User: How can a small binder pair with an exposed strand edge, whose backbone needs hydrogen bonds, while also covering the methionine and aromatic side chains beside it? The target is the Arabidopsis thaliana B3 domain-containing protein At1g16640.

Target: MADTGEVQFMKPFISEKSSKSLEIPLGFNEYFPAPFPITVDLLDYSGRSWTVRMKKRGEKVFLTVGWENFVKDNNLEDGKYLQFIYDRDRTFYVIIYGHNMCSEYRDFPQVAVEVDDYENGEEEEDGDDQDKHQ

Starting minibinder: SILKIIEELDVVIVFDPKAKAREAEHIKSVLLRIAKIDKQRALNLYRFFVQQGYDEELAGVEEELLAQ

Predicted starting complex, target first:
Amino acid sequence: MADTGEVQFMKPFISEKSSKSLEIPLGFNEYFPAPFPITVDLLDYSGRSWTVRMKKRGEKVFLTVGWENFVKDNNLEDGKYLQFIYDRDRTFYVIIYGHNMCSEYRDFPQVAVEVDDYENGEEEEDGDDQDKHQ
Amino acid sequence: SILKIIEELDVVIVFDPKAKAREAEHIKSVLLRIAKIDKQRALNLYRFFVQQGYDEELAGVEEELLAQ
Repeated sequence: MADTGEVQFMKPFISEKSSKSLEIPLGFNEYFPAPFPITVDLLDYSGRSWTVRMKKRGEKVFLTVGWENFVKDNNLEDGKYLQFIYDRDRTFYVIIYGHNMCSEYRDFPQVAVEVDDYENGEEEEDGDDQDKHQ
Repeated sequence: SILKIIEELDVVIVFDPKAKAREAEHIKSVLLRIAKIDKQRALNLYRFFVQQGYDEELAGVEEELLAQ
């Protein structure tokens, strides 16, 4: 099972610092190709994607134009954690973790899909003994 | 505030042993400071990093977090 050559970083989301742009951890910058890609795609595992500009200032690298859309679309807030998985080209897969480090997209659809009360009528309602004698 | 401590937790996850050991020292330092305010959050982060492959480098850290 080879490490696919993907490299990763984890970064907490701090709205005061990261709402408009995201600074890539300095130790990650050596894994970008030369020349730096002007844009990257952020993908989640549900199939959504965001195109975001990358900008280098000195040694620092930032995700800039387009990052705010990712923040808004994912309702990022203080204390959530972001894991970025980089393919060494133009794609980051991103996983968002809540305060308890549970992934927020465990995506089993919410089961409350319209079977509950109506079907429930069957367990205690219909075959029941219609006890509501009122 | 706990957020100022948490914001230091930038971690590059790599397999190079020296870089991994350096990141593990950083992780431990931040987690111990988090544990003084929110022990459960520090433990949850510890488990996350163990799952990312830092179990050997963070050996003994769970006990230190629990002692906070």

Expert: The binder lays its own strand along that edge, with V11 and I13 making backbone hydrogen bonds to target M10 and Q8. Its third helix sets F48 against target M10, Q83, Y97 and M101, while binder E7 and D10 form salt bridges with target K17 and K11. All structures and outcomes here are predictions, untested by experiment.

User: What does V61->F do in the binder?

Expert: The candidate ranks higher and becomes the current lead. Position 61 lies in the fifth helix, where neither valine nor the larger phenylalanine steadily touches the target, so the contacts do not explain the gain.

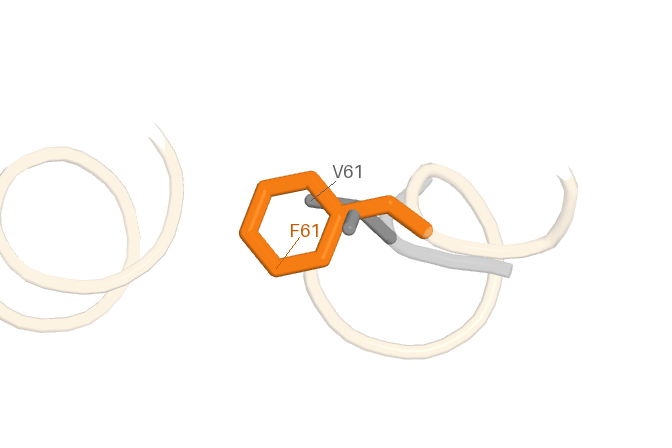
V61->F is shown with the old side chain gray and the new one orange; target residues, blue in close-ups, are too distant to appear here. Dashes in these pictures mark polar contacts in a single prediction; a bond that most other predictions lack is treated as absent in the text.

User: What about L9->E + V12->Y + F15->H + Q52->S?

Expert: It ranks far lower and is dropped, with no reliable binding arrangement predicted. In the current lead, L9 rests on target M10 and P12, V12 on G27 and F28, and Q52 hydrogen-bonds to Q83, while F15 only grazes the target. A charge at 9 or extra bulk at 12 could disrupt nonpolar packing, but neither is isolated.

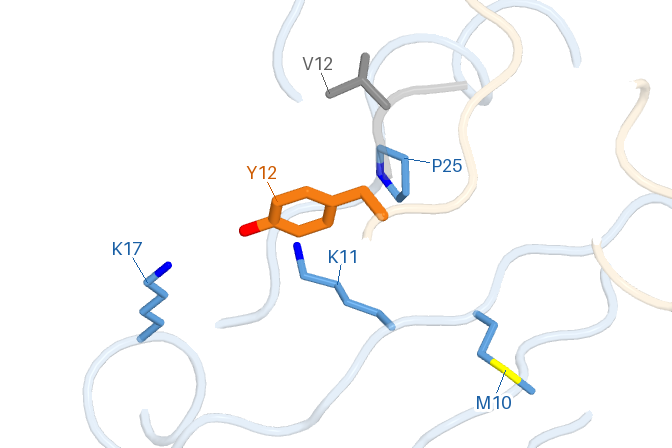
V12->Y appears with target M10, K11, K17 and P25, the unedited binder overlaid on the new pose.

User: And I13->Q + E23->N + D55->A + E62->K?

Expert: Predicted affinity increases slightly, making this the current lead. In the binder strand, Q13 keeps the backbone bond to target Q8 and also reaches M10. The other replacements sit in helices without steady target contact. Binder L9 gains packing and a backbone hydrogen bond with target Y81, as binder I6 and L45 leave that ring. No single replacement can take the credit.

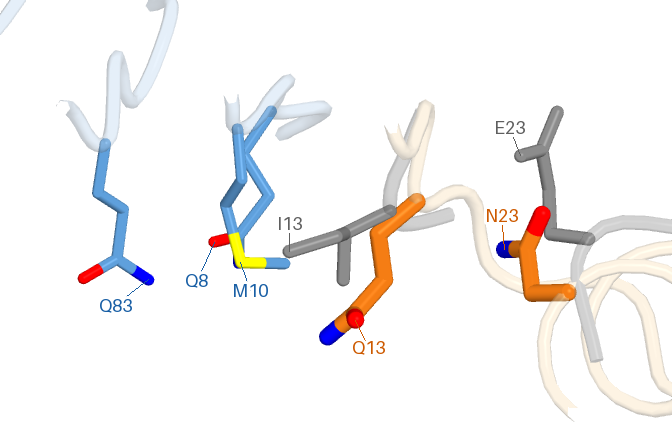
I13->Q + E23->N is shown with target Q8, M10 and Q83.

User: How does V11->I fare?

Expert: It ranks about the same, so valine stays. Both branched side chains lie against target M10, and the backbone bond persists. The extra carbon apparently adds little at this strand position.

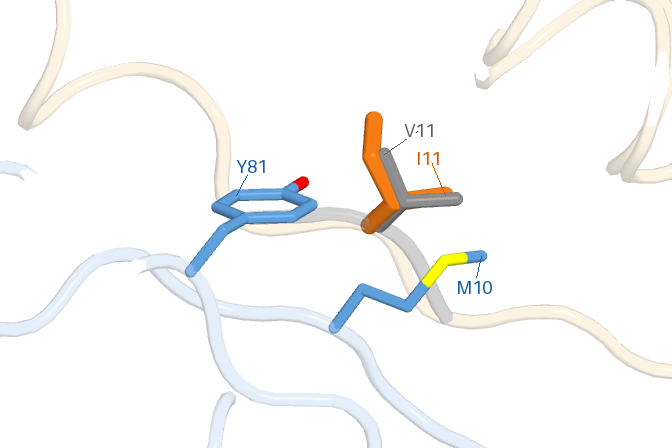
V11->I is shown with target M10 and Y81.

User: What happens with F15->D + E56->K + F61->V?

Expert: This is a slightly better predicted binder and becomes the current lead. Binder loop residue F15 touches target T4, whereas D15 has no steady partner, and neither do helix positions 56 and 61. The contacts leave the gain unexplained. Position 61 returns to valine, so phenylalanine there seems dispensable in this combination.

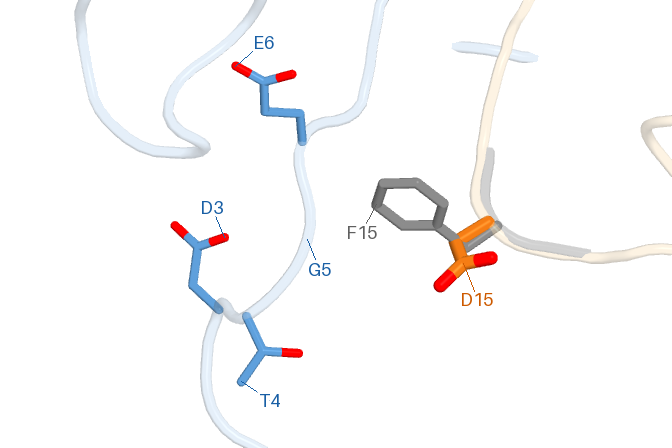
F15->D is shown with target D3, T4, G5 and E6.

User: What about Q13->L + L45->F + L66->E?

Expert: Predicted affinity decreases slightly, and the current lead stays. L13 keeps glutamine's contacts, F45 in the third helix adds target Y81 to its M101 contact, and E66 has no steady partner. Elsewhere, binder V12 and V14 lose target P25 and V7, and binder K4 nears target K17. Lost packing and repulsion between the lysines may offset the aromatic contact.

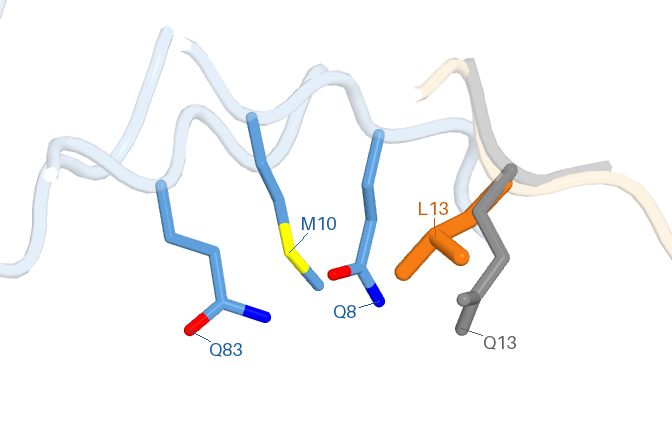
Q13->L is shown with target Q8, M10 and Q83.

User: And Q13->P + V14->N + Q40->E + V50->A?

Expert: The ranking is essentially unchanged, and none is kept. Proline lacks an amide hydrogen, and P13 loses the backbone bond to target Q8. Binder N14 loses target V7 and only brushes Y31, while E40 has no steady contact. Binder A50 and Y46 now meet target V115, and Y46 hydrogen-bonds to target E119, possibly compensating.

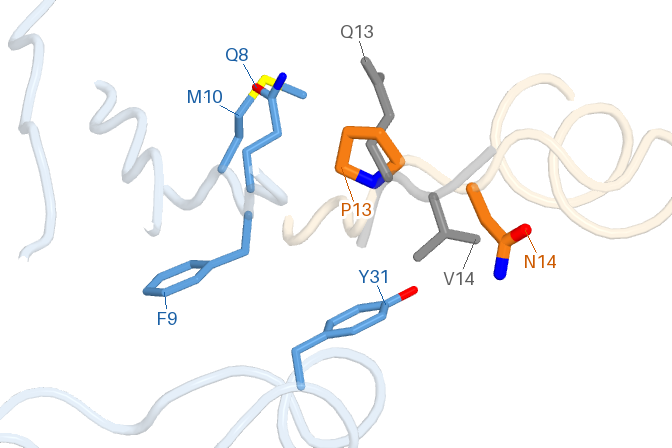
Q13->P + V14->N appears with target Q8, F9, M10 and Y31, the unedited binder overlaid on the new pose.

User: What does Q13->M do alone?

Expert: Predicted affinity holds about level, so glutamine remains. Methionine preserves the backbone bond and packing with target Q8 but loses M10, suggesting that this side-chain contact matters little.

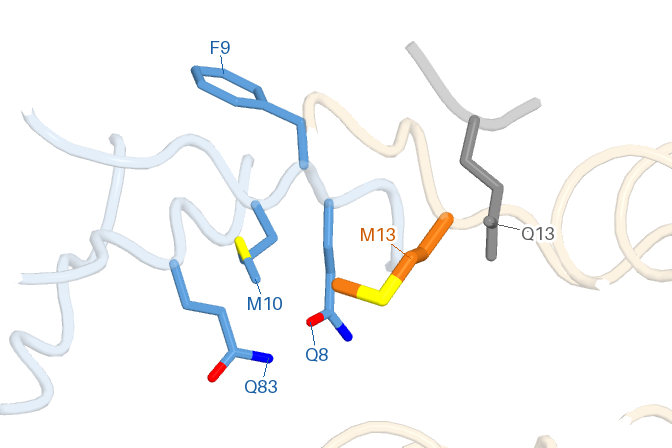
Q13->M is shown with target Q8, F9, M10 and Q83.

User: How about Q13->P + V14->N + N44->D + A59->E?

Expert: It ranks alongside the current lead without replacing it. Again the binder loses its bond to target Q8 and most packing at position 14. D44 in the third helix still meets target N100 and M101, and E59 has no steady partner. New hydrogen bonds from binder R41 and R47 to the backbone of target H99 and N100 may balance the losses.

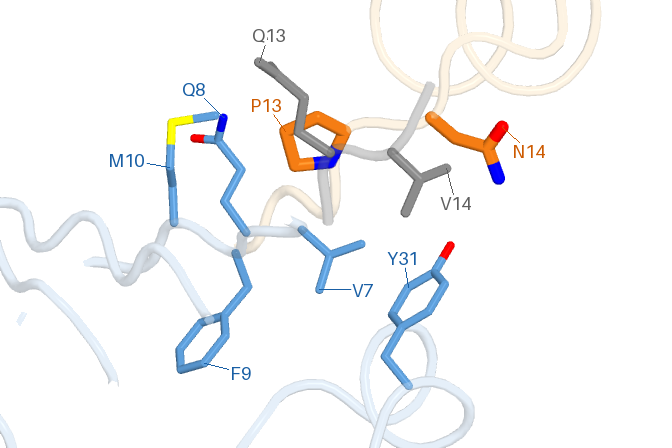
Q13->P + V14->N is shown with target V7, Q8, F9, M10 and Y31.

User: What comes of D10->E + F48->L + Q52->N?

Expert: This is a poorer predicted binder and is set aside. Binder E10 keeps the salt bridge to target K11 but loses P25. The smaller L48 loses target M10, although binder N52 touches it and retains the bond to target Q83. Leucine may cover this nonpolar patch less well than a ring, but the effects cannot be separated.

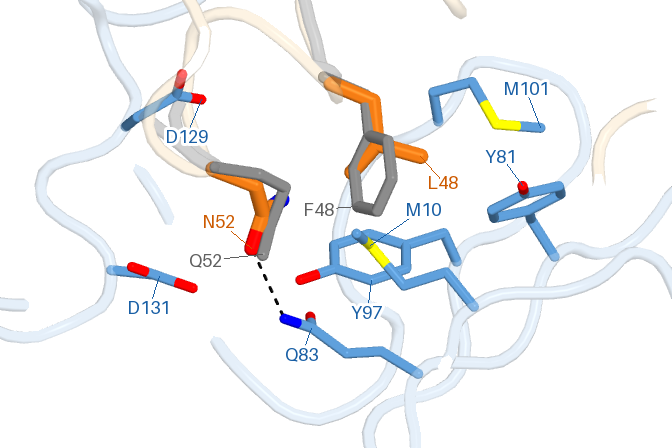
F48->L + Q52->N appears with target M10, Y81, Q83, Y97 and M101, the unedited binder overlaid on the new pose.

User: And D10->E + Q13->L + V14->N + E25->A?

Expert: The candidate ranks lower, so the current lead stands. Binder E10 again holds target K11 while losing P25, and binder L13 loses target M10. N14 gives up target V7 but hydrogen-bonds to Y31, while A25 has no steady contact. Thinner packing around the strand may outweigh the added polar contacts.

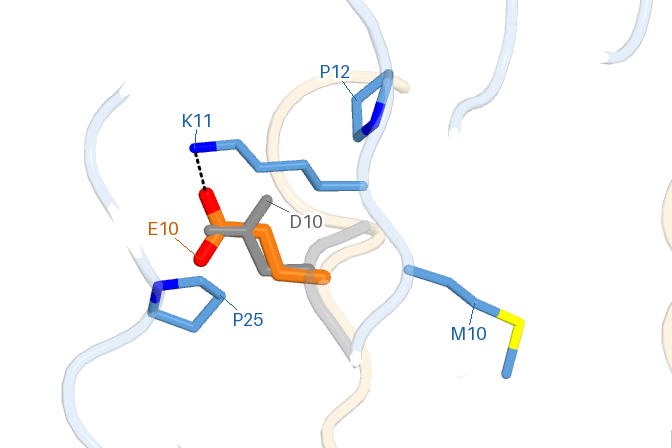
D10->E is shown with target M10, K11, P12 and P25.

User: What does R41->H do?

Expert: Predicted affinity hardly moves, and arginine stays. Both residues rest against target H99 from the third helix. Arginine hydrogen-bonds to the backbone of target G79, and the shorter histidine to that of H99, so one bond plausibly substitutes for the other.

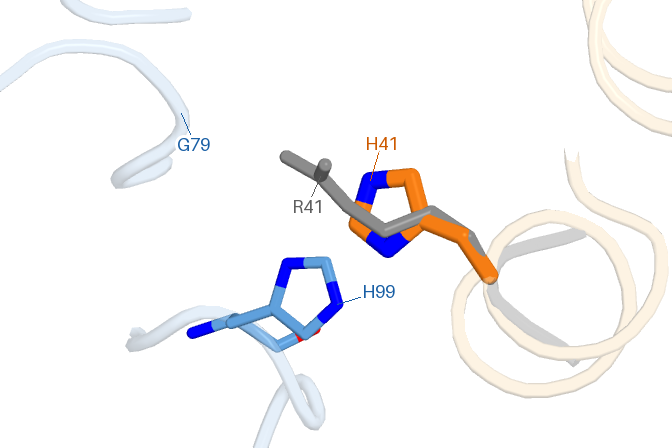
R41->H is shown with target G79 and H99.

User: How does L3->N + L9->W + V11->M + F48->Q fare?

Expert: It is a far poorer predicted binder, cannot be placed with confidence, and is dropped. In the current lead, L3 covers target I14 and D78, L9 meets Y81, V11 pairs with M10, and F48 spans M10, Y81, Y97 and M101. Making binder positions 3 and 48 polar while enlarging 9 and 11 probably disturbs several packing sites together.

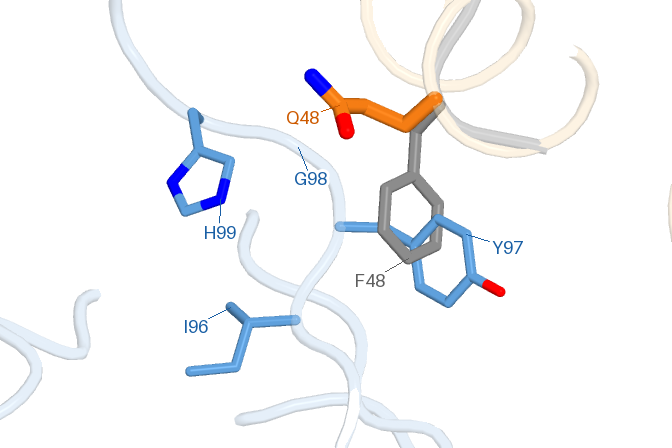
F48->Q appears with target I96, Y97, G98 and H99, the unedited binder overlaid on the new pose.

User: What about Q13->I + L32->K + F48->Y + A59->E?

Expert: Predicted affinity decreases, so none carries forward. Binder Y48 gains a hydrogen bond to target Q83 but loses Y81, as does binder L9. I13 loses target M10, and K32 and E59 have no steady target contact. The added hydroxyl may shift packing away from target Y81, though lysine in the second helix could also unsettle the binder's fold.

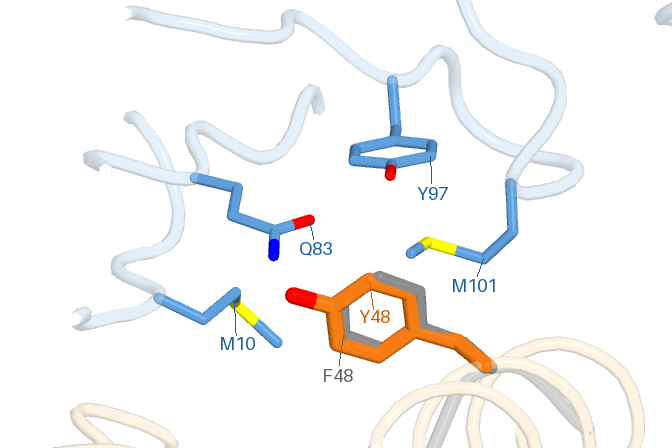
F48->Y appears with target M10, Q83, Y97 and M101, the unedited binder overlaid on the new pose.

User: And Q13->N?

Expert: It ranks about level, leaving glutamine in place. The shorter amide keeps the backbone bond to target Q8 and packing on Q8 and M10, consistent with a tolerant strand position.

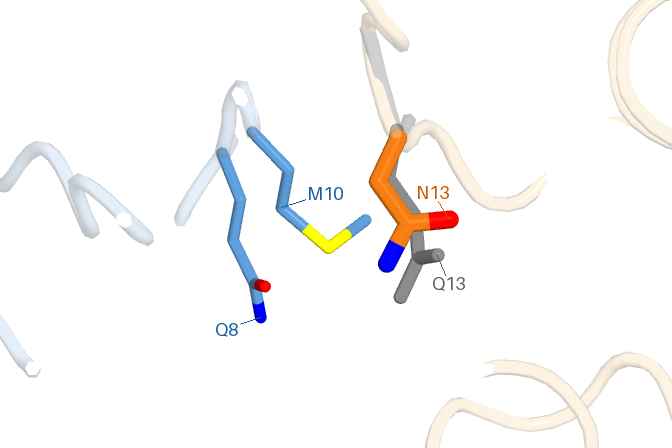
Q13->N is shown with target Q8 and M10.

User: What happens with I6->F + D10->Y + N44->T?

Expert: Predicted affinity is about the same, and the current lead stays. In the first helix, F6 reaches beyond target P12 to G79, Y81 and C102. Binder Y10 still touches target K11 but loses the salt bridge and P25, while binder T44 loses target N100. The added packing may offset those losses.

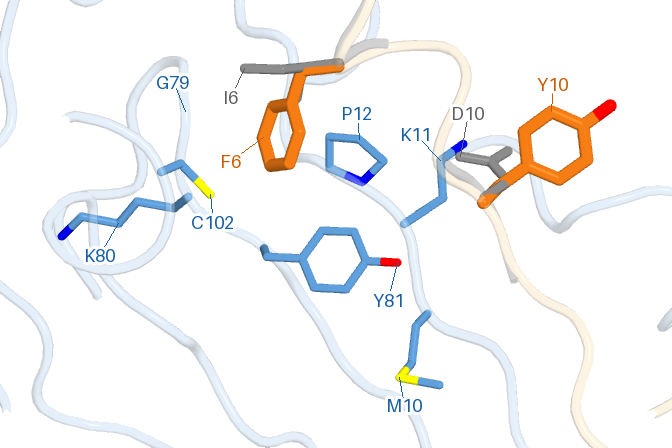
I6->F + D10->Y appears with target K11, P12, G79, Y81 and C102, the unedited binder overlaid on the new pose.

User: Which design is best overall?

Expert: The one carrying I13->Q + F15->D + E23->N + D55->A + E56->K + E62->K. It ranks far higher than the start and has a confidently predicted interface. Of these residues only Q13 steadily touches the target, so direct contacts explain little of the gain.

Its sequence is: SILKIIEELDVVQVDDPKAKARNAEHIKSVLLRIAKIDKQRALNLYRFFVQQGYAKELAGVKEELLAQ

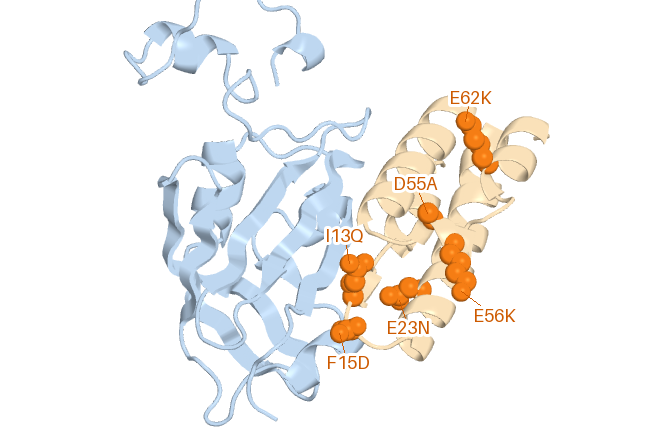
The whole complex is shown with the target pale blue, the binder pale orange and side chains that differ from the start as orange spheres.

User: What does this target want from a binder?

Expert: The predictions favor a strand whose positions 11 and 13 pair with the backbone of target M10 and Q8. Valine or isoleucine suits 11, and glutamine, asparagine or methionine suits 13. In the best design, compact nonpolar residues surround this pairing: binder L9 on target Y81, V12 on target P25, G27 and F28, and V14 on target V7 and Y31. Binder L3 and I6 cover target I14 and P12.

From the third helix, they favor phenylalanine at 48 over target M10, Y81, Y97 and M101, supported by binder L45 and F49. Polar contacts complete the site: binder E7 and D10 pair with target K17 and K11, Q52 bonds to target Q83, and arginine or histidine at 41 bonds to the target backbone.

The predictions argue most against combinations that put charge, polarity or much greater bulk into the nonpolar contacts. Every candidate replacing binder L9 or F48, or carrying D10->E, ranks lower, although each includes other replacements, so these cautions remain inferences.